A tryptophan on a β-strand, in a surface of aromatic and aliphatic side chains with arginines nearby, marks the binding site on this target, a DUF1579 domain-containing protein from Rhodobacterales. The binder is an 81-residue, three-helix miniprotein. All structures and effects described here come from computation and interface scoring, not from experiment.

Target sequence: MALALAMAAQMAFANQIDRFAGTYTGSVSFESGGKTIQRDLNVKIAPTKAGFTVDWTTGTYRADGTLKAKSYSVEFQPSERDGVYGAAMKNNVFGKAVPLDPMKGEPYVWGRIEDDTLTVFSLYVYDDGEYEIQQFDRTLVEGGLELKFKSMRDGHVHRELGAYLERVEG

Starting binder: MEDVKMWAPLAWLFDALINKKEKYPGLEETEEYKETIKLRDESVEKYDKGILKNLKILDKLIKLFVKQYFKIKKLIKKKEQ

Here is the predicted structure of the unmutated complex.
């Protein structure tokens, strides 16, 4: 009994994220204002004691060739619903984990794992009452992840991008 | 219109507002808070299976959340003064 319970507990912690764990890189190009914009993409997915983290970085090259990067790090924890994860914490500028609070101008973030796809949603509410919701679908494919990104405002897709994220060592 | 595989954490969106009663006593007595509870409960009953098949429905639900978001935010700012 005690050994069987310990084995079941270990198997319960072998969670849905294990297949996604790793570091992935890629890039995407798109047209904006008559210019081709290139963005470098980096994603790291890792299990934690309570769930998993997703760290993603988008780097945009400025006209002078310098890279401007935006990074986001969110820890997701299981919810009462199978395959659905709530965002528990983010790191502030001092590296301390703090709760996400949409009432303080932070996005509301949640995740979903279904089949071979890890989806992250981010809802941001602007001060003027507009919103933007972003959806990152990352699907396991040979050699890495296929990213499908959508940005939606006012009930319409504002931007839609696709990229291949190659698994790098890890 | 293309289906969006965004199953609805709409109850969880409203939970971000509902949980504010823990920091702001008396919030749960307001009509704005009670309305938020009602919208959360209606969203759970209608969409708890986690499938939103239509961007127009998603937009409607997010706009309802945003409306309640600003109502609750206004009440919270009064209590912080």
């Amino acid at each position: 009994m005690a050994l069987a319970l310990a084995m079941a507990a270990q198997m319960a912690f072998a969670n849905q994220i294990d297949r996604f764990a790793g570091t992935y890189t890629g890039s995407v190009s798109f047209e904006s204002g008559g210019k081709t914009i290139q963005r470098d993409l980096n994603v790291k997915i890792a299990p934690t004691k309570a769930g998993f983290t997703v760290d993603w970085t988008t780097g945009t090259y400025r006209a002078d060739g310098t890279l401007k990067a935006k990074s986001y790090s969110v820890e997701f924890q299981p919810s009462e619903r199978d395959g659905v994860y709530g965002a528990a914490m983010k790191n502030n500028v001092f590296g301390k984990a703090v709760p996400l609070d949409p009432m303080k101008g932070e996005p509301y973030v949640w995740g979903r794992i279904e089949d071979d796809t890890l989806t992250v949603f981010s809802l941001y509410v602007y001060d003027d009452g507009e919103y933007e919701i972003q959806q990152f679908d990352r699907t396991l494919v040979e050699g890495g992840l296929e990213l499908k990104f959508k940005s939606m405002r006012d009930g319409h897709v504002h931007r839609e991008l696709g990229a291949y994220l190659e698994r790098v060592e890890g | 219109m293309e289906d969006v595989k965004m199953w609805a954490p709409l109850a969880w969106l409203f939970d971000a507002l509902i949980n504010k009663k823990e920091k702001y006593p008396g919030l749960e007595e307001t009509e704005e808070y009670k309305e938020t509870i009602k919208l959360r409960d209606e969203s759970v009953e209608k969409y708890d299976k986690g499938i939103l098949k239509n961007l127009k429905i998603l937009d409607k639900l997010i706009k309802l959340f945003v409306k309640q978001y600003f109502k609750i935010k206004k009440l919270i700012k009064k209590k912080e003064q």

The binder meets the target mainly through helices 1 and 3 and the loop before helix 1. Each round makes replacements in the working design, the best binder so far, and is compared with it.

## Round 1: D48S/K49R

Binder loop residue D48 makes a backbone hydrogen bond with target R81, which its neighbor K49 only grazes. With D48S/K49R the ranking is essentially unchanged, and the pair is not kept. Both new residues merely brush R81, so the lost bond seems to matter little.

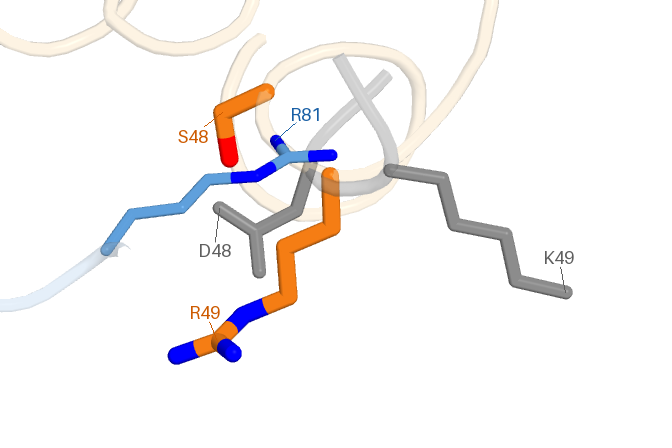
D48S/K49R beside target R81, with old side chains in gray, new ones in orange and target residues in blue. Each close-up shows one of several predicted models, with close polar atoms joined by dashes; the discussion ignores those that don't recur across predictions.

## Round 2: M6F

M6F puts an aromatic ring in the binder's opening loop, where methionine rests against target F121 and I133. The score hardly moves, so methionine stays. The ring lies against target R112 instead, while binder W7 loses contacts, suggesting a rearrangement with no net gain.

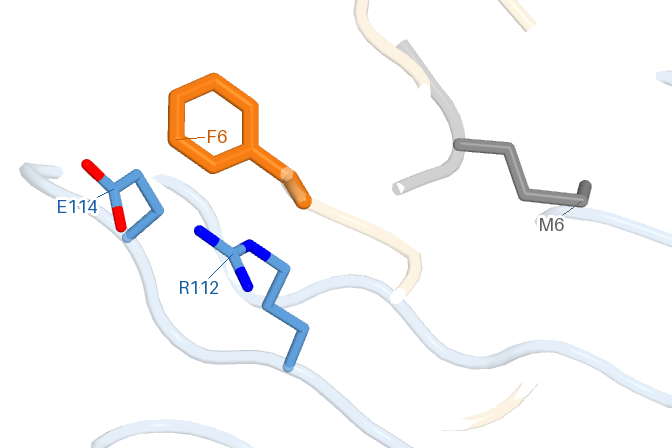
M6F near target R112 and E114, with the old binder laid onto the new pose.

## Round 3: F65R/V66P

In binder helix 3, F65 touches target L123, and V66 touches target V125 and G129. F65R/V66P ranks far worse, and its position on the target cannot be predicted reliably. Arginine brings charge to a nonpolar patch, and proline interrupts a helix's hydrogen bonding; either could be responsible.

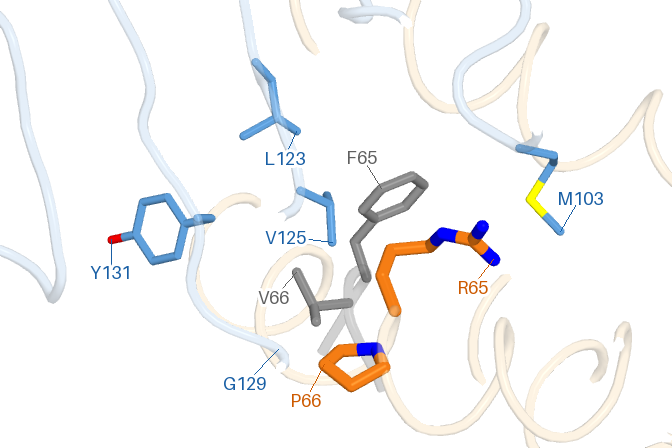
F65R/V66P laid onto the earlier pose, near target L123, V125 and G129.

## Round 4: W12V/D59Y

Binder W12, in helix 1, contacts target S79 and V84 and forms a backbone hydrogen bond with target Y108. Binder D59, in helix 3, hydrogen-bonds to target Y131 and the G155 backbone, close to the like-charged D154. Predicted affinity is far lower for W12V/D59Y, and no dependable binding mode emerges. Valine may leave a gap, or tyrosine may crowd the target loop.

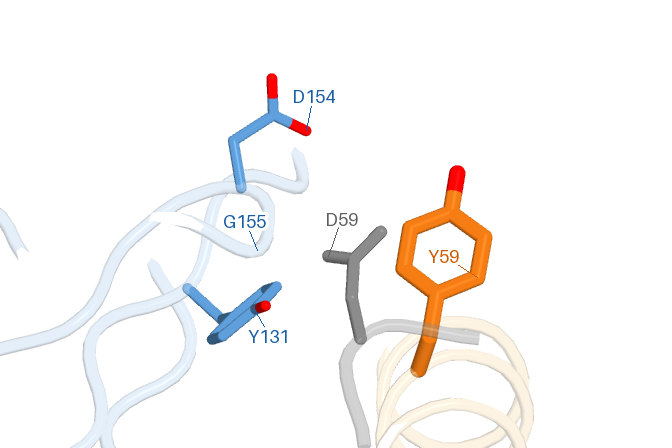
D59Y laid onto the earlier pose, beside target Y131, D154 and G155.

## Round 5: P9L/D59G

P9L/D59G alters binder P9, which lies against target W110 from helix 1, and removes the hydrogen-bonding side chain of D59. The variant is far inferior by the score, with no trustworthy placement. Glycine may both sacrifice those bonds and loosen helix 3, though leucine could share the blame.

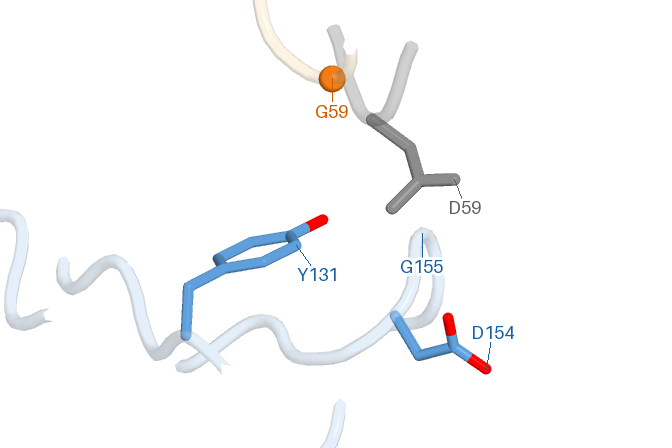
D59G laid onto the earlier pose, beside target Y131, D154 and G155.

## Round 6: P9E

P9E, made alone, exchanges the binder proline touching target W110 for an acidic residue. It ranks better and becomes the working design. E9 forms salt bridges with target R81 and R112 and lies along V84. The gain probably comes from pairing with positive charges that proline leaves unanswered.

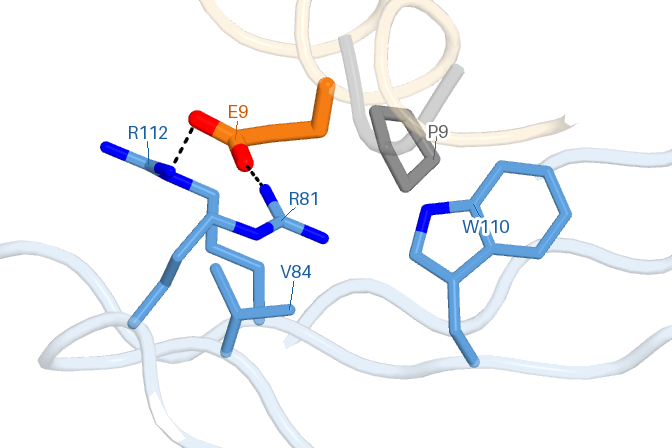
P9E among target R81, V84, W110 and R112.

## Round 7: D59H

D59H replaces the binder aspartate that bonds to target Y131 and G155 while sitting near D154. Predicted affinity is about the same, and aspartate is retained. Histidine preserves both hydrogen bonds and removes the like-charge pairing. The bonds may therefore count for more here than the charge.

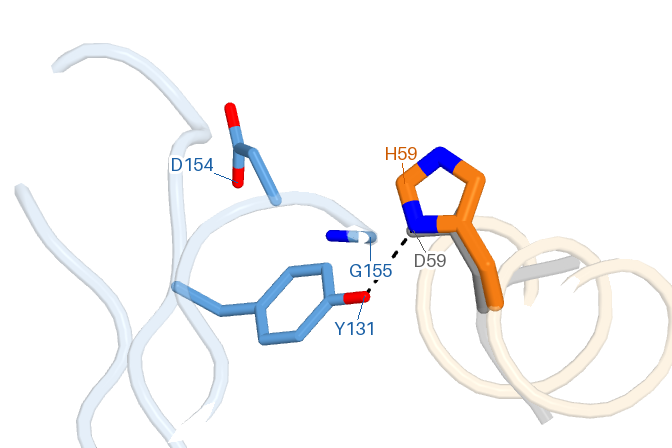
D59H with target Y131, D154 and G155.

## Round 8: E9V/F70Q

Binder E9 pairs with target R81 and R112, while F70, in helix 3, covers target V125, D127 and G129. E9V/F70Q is inferior by the score. V9 touches target V84 and W110 but cannot form salt bridges, and Q70 only skims the patch that the ring covered. Both losses plausibly contribute.

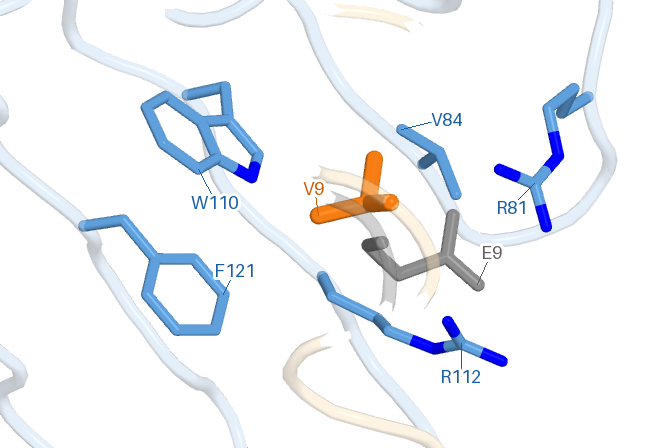
E9V among target R81, V84, W110 and R112.

## Round 9: A16L

A16L enlarges a residue of binder helix 1 that touches target Y108. The variant ranks level with the working design and is set aside. Leucine contacts the same tyrosine and finds no new partner, so the extra bulk appears tolerated but unrewarded.

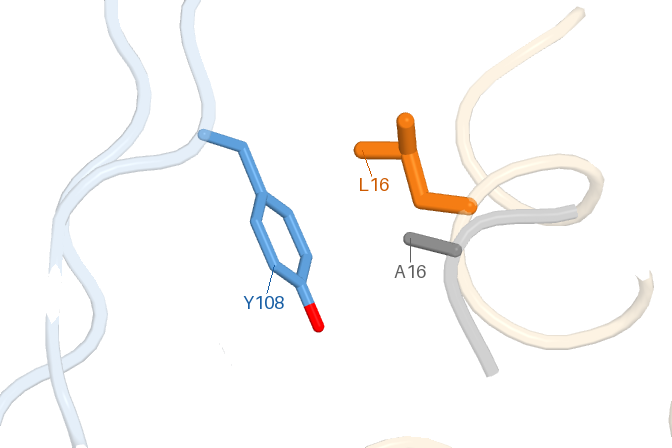
A16L against target Y108.

## Round 10: M6N/Y69H

Binder M6 now rests on target R112 and T119. Binder Y69, in helix 3, contacts target P102, M103 and V125 and hydrogen-bonds to the P102 backbone. Predicted affinity is higher with M6N/Y69H, and both replacements are carried forward. N6 makes only glancing contacts, whereas H69 keeps M103 and V125 and gains a hydrogen bond to target Y108. The smaller polar ring may fit better, but its share of the gain is not isolated.

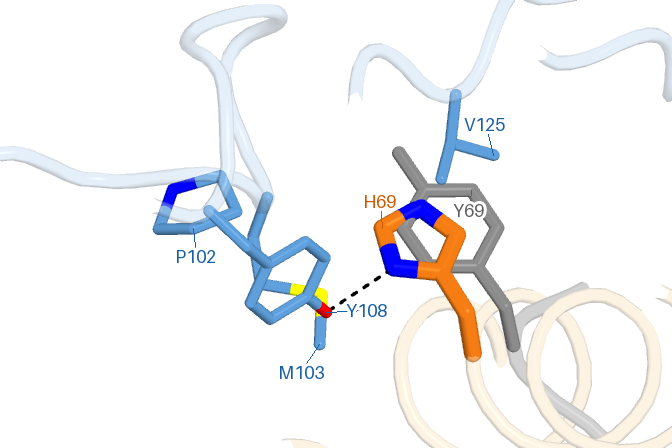
Y69H among target P102, M103, Y108 and V125.

## Round 11: D59E/F65K

D59E/F65K lengthens the binder aspartate bonded to target Y131 and G155, and puts a charge in place of the ring lying on target Y108 and L123. It ranks far worse. The binder shifts, E59 holds no lasting contact, and K65 keeps Y108 but loses L123. Glutamate may have the wrong geometry for the hydrogen bonds, and lysine is probably ill suited to the nonpolar patch.

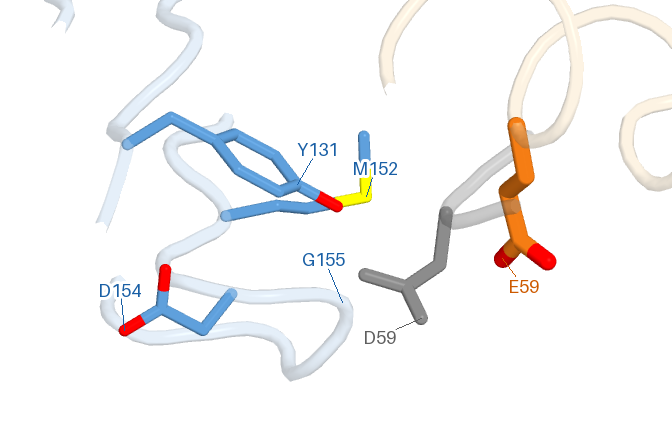
D59E near target Y131, D154 and G155.

## Round 12: I62V/F70P

Binder I62 sits against target Y131 and I133, and F70 against target V125, D127 and G129. By the score I62V/F70P is far inferior, and how it would dock is uncertain. Proline removes the ring and may distort helix 3, which seems more disruptive than valine's loss of a methyl group, although neither is tried alone.

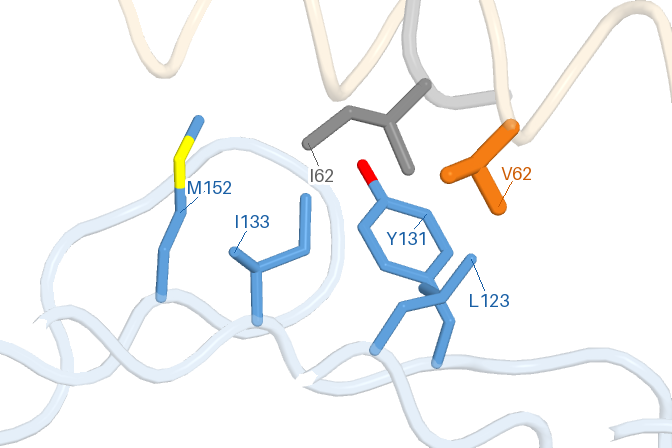
I62V near target L123, Y131 and I133.

## Round 13: K5V/K20L

Binder K5, in the opening loop, forms a salt bridge with target E114. Binder K20, in helix 1, forms one with target D101 and touches M103. K5V/K20L proves superior by the score and becomes the working design. V5 settles against target W110 and F121, and L20 keeps M103. Binder V4 gains a backbone hydrogen bond with target R112, and E9 a hydrogen bond with W110. Nonpolar contact and a better-seated loop apparently outweigh the lost salt bridges, which are often weak when exposed to water.

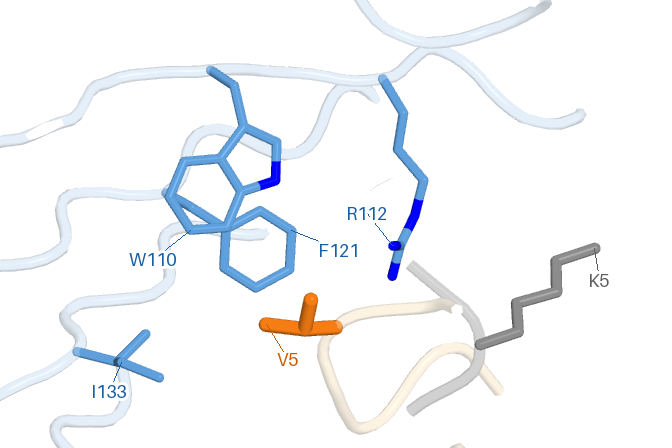
K5V near target W110, R112 and F121, with the old binder laid onto the new pose.

## Round 14: V5L/L55M

Binder V5 lies on target W110 and F121, and L55, in helix 3, on target G155 and H156. For V5L/L55M, predicted affinity is far lower. L5 keeps both aromatic partners, but M55 finds no stable contact, and binder D3 loses its backbone hydrogen bond with target Q135. The larger leucine may displace the loop, and flexible methionine may anchor the helix less well.

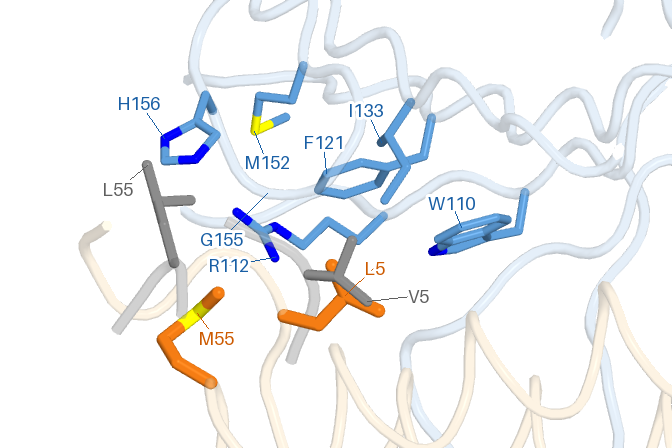
V5L/L55M with target W110, F121, G155 and H156.

## Round 15: V5S/E9M

V5S/E9M changes two binder residues that touch target W110: V5, which also meets F121, and E9, which also pairs with R112. The variant ranks worse. S5 leaves the aromatic residues for R112, and binder V4 loses its backbone bond. M9 reaches W110 and F121 but gives up glutamate's salt bridge and hydrogen bond. Exchanging the polar and nonpolar roles seems to suit this surface poorly.

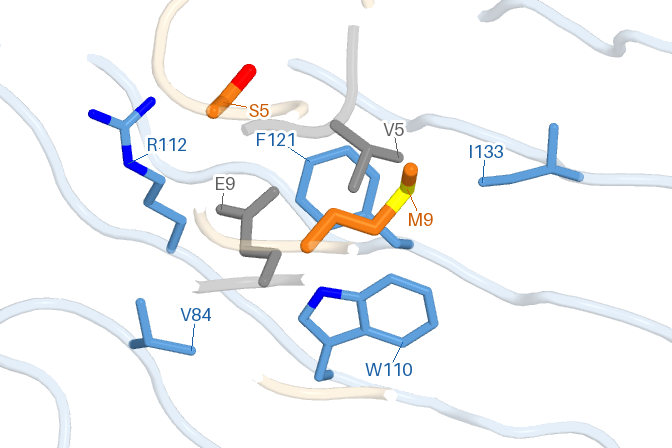
V5S/E9M among target W110, R112 and F121.

## Round 16: W12M/H69W

Binder W12 spans target V84, G86, V109 and W110, while H69 contacts target P102, M103 and V125 and hydrogen-bonds to Y108. W12M/H69W ranks far worse and is dropped. M12 reaches only V84 and W110; W69 keeps the hydrogen bond but loses P102. Methionine probably cannot cover what the broad indole ring does, though added bulk at 69 may also hurt.

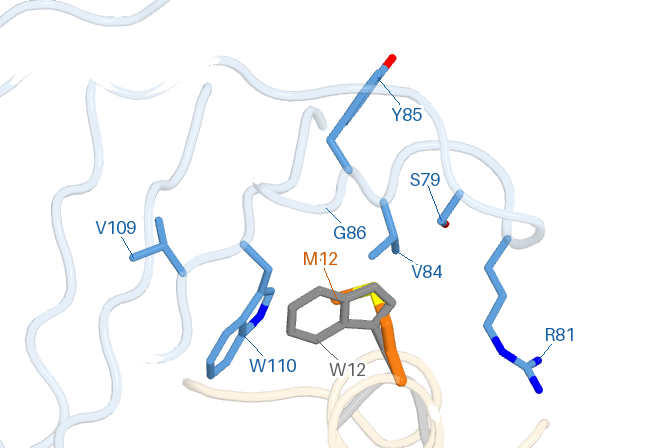
W12M near target V84, G86, V109 and W110.

## The resulting design

The best design is that of round 13, carrying K5V/M6N/P9E/K20L/Y69H. It ranks far better than the starting binder, and its interface is predicted with confidence.

Final binder: MEDVVNWAELAWLFDALINLKEKYPGLEETEEYKETIKLRDESVEKYDKGILKNLKILDKLIKLFVKQHFKIKKLIKKKEQ

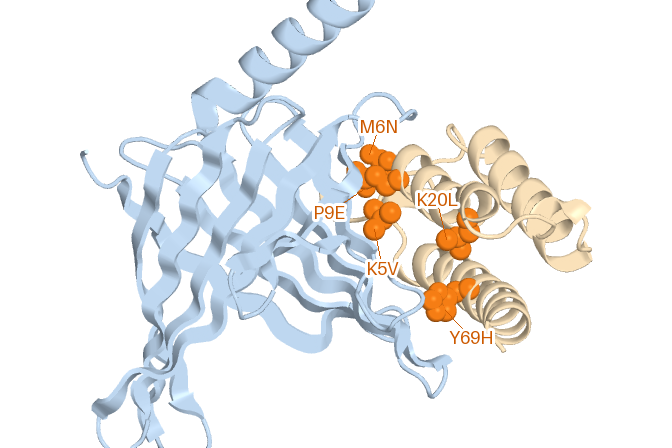
The final complex, with the target in pale blue, the binder in pale orange and side chains that differ from the start as orange spheres.

## What the target favors

Around target W110, the predictions favor a compact nonpolar residue at binder position 5, a glutamate at 9 within reach of target R112, and a broad aromatic ring at 12. Only the glutamate's benefit is shown by a single replacement. Binder L13 and L20 extend the nonpolar face toward target Y108 and M103.

Along helix 3, the favored designs keep binder L55, I62, F65, V66 and F70 against the surface that includes target L123, V125, Y131, I133 and H156. Position 59 suits aspartate or histidine, which hydrogen-bond to target Y131 and G155, and position 69 suits a small polar ring beside target Y108. Binder positions 6, 16, 48 and 49 appear more permissive.

The predictions argue against proline or glycine within helix 3, charge at 65, smaller side chains at 12 and loss of the acid at 9. Each of these warnings comes from paired replacements, so individual blame remains an inference.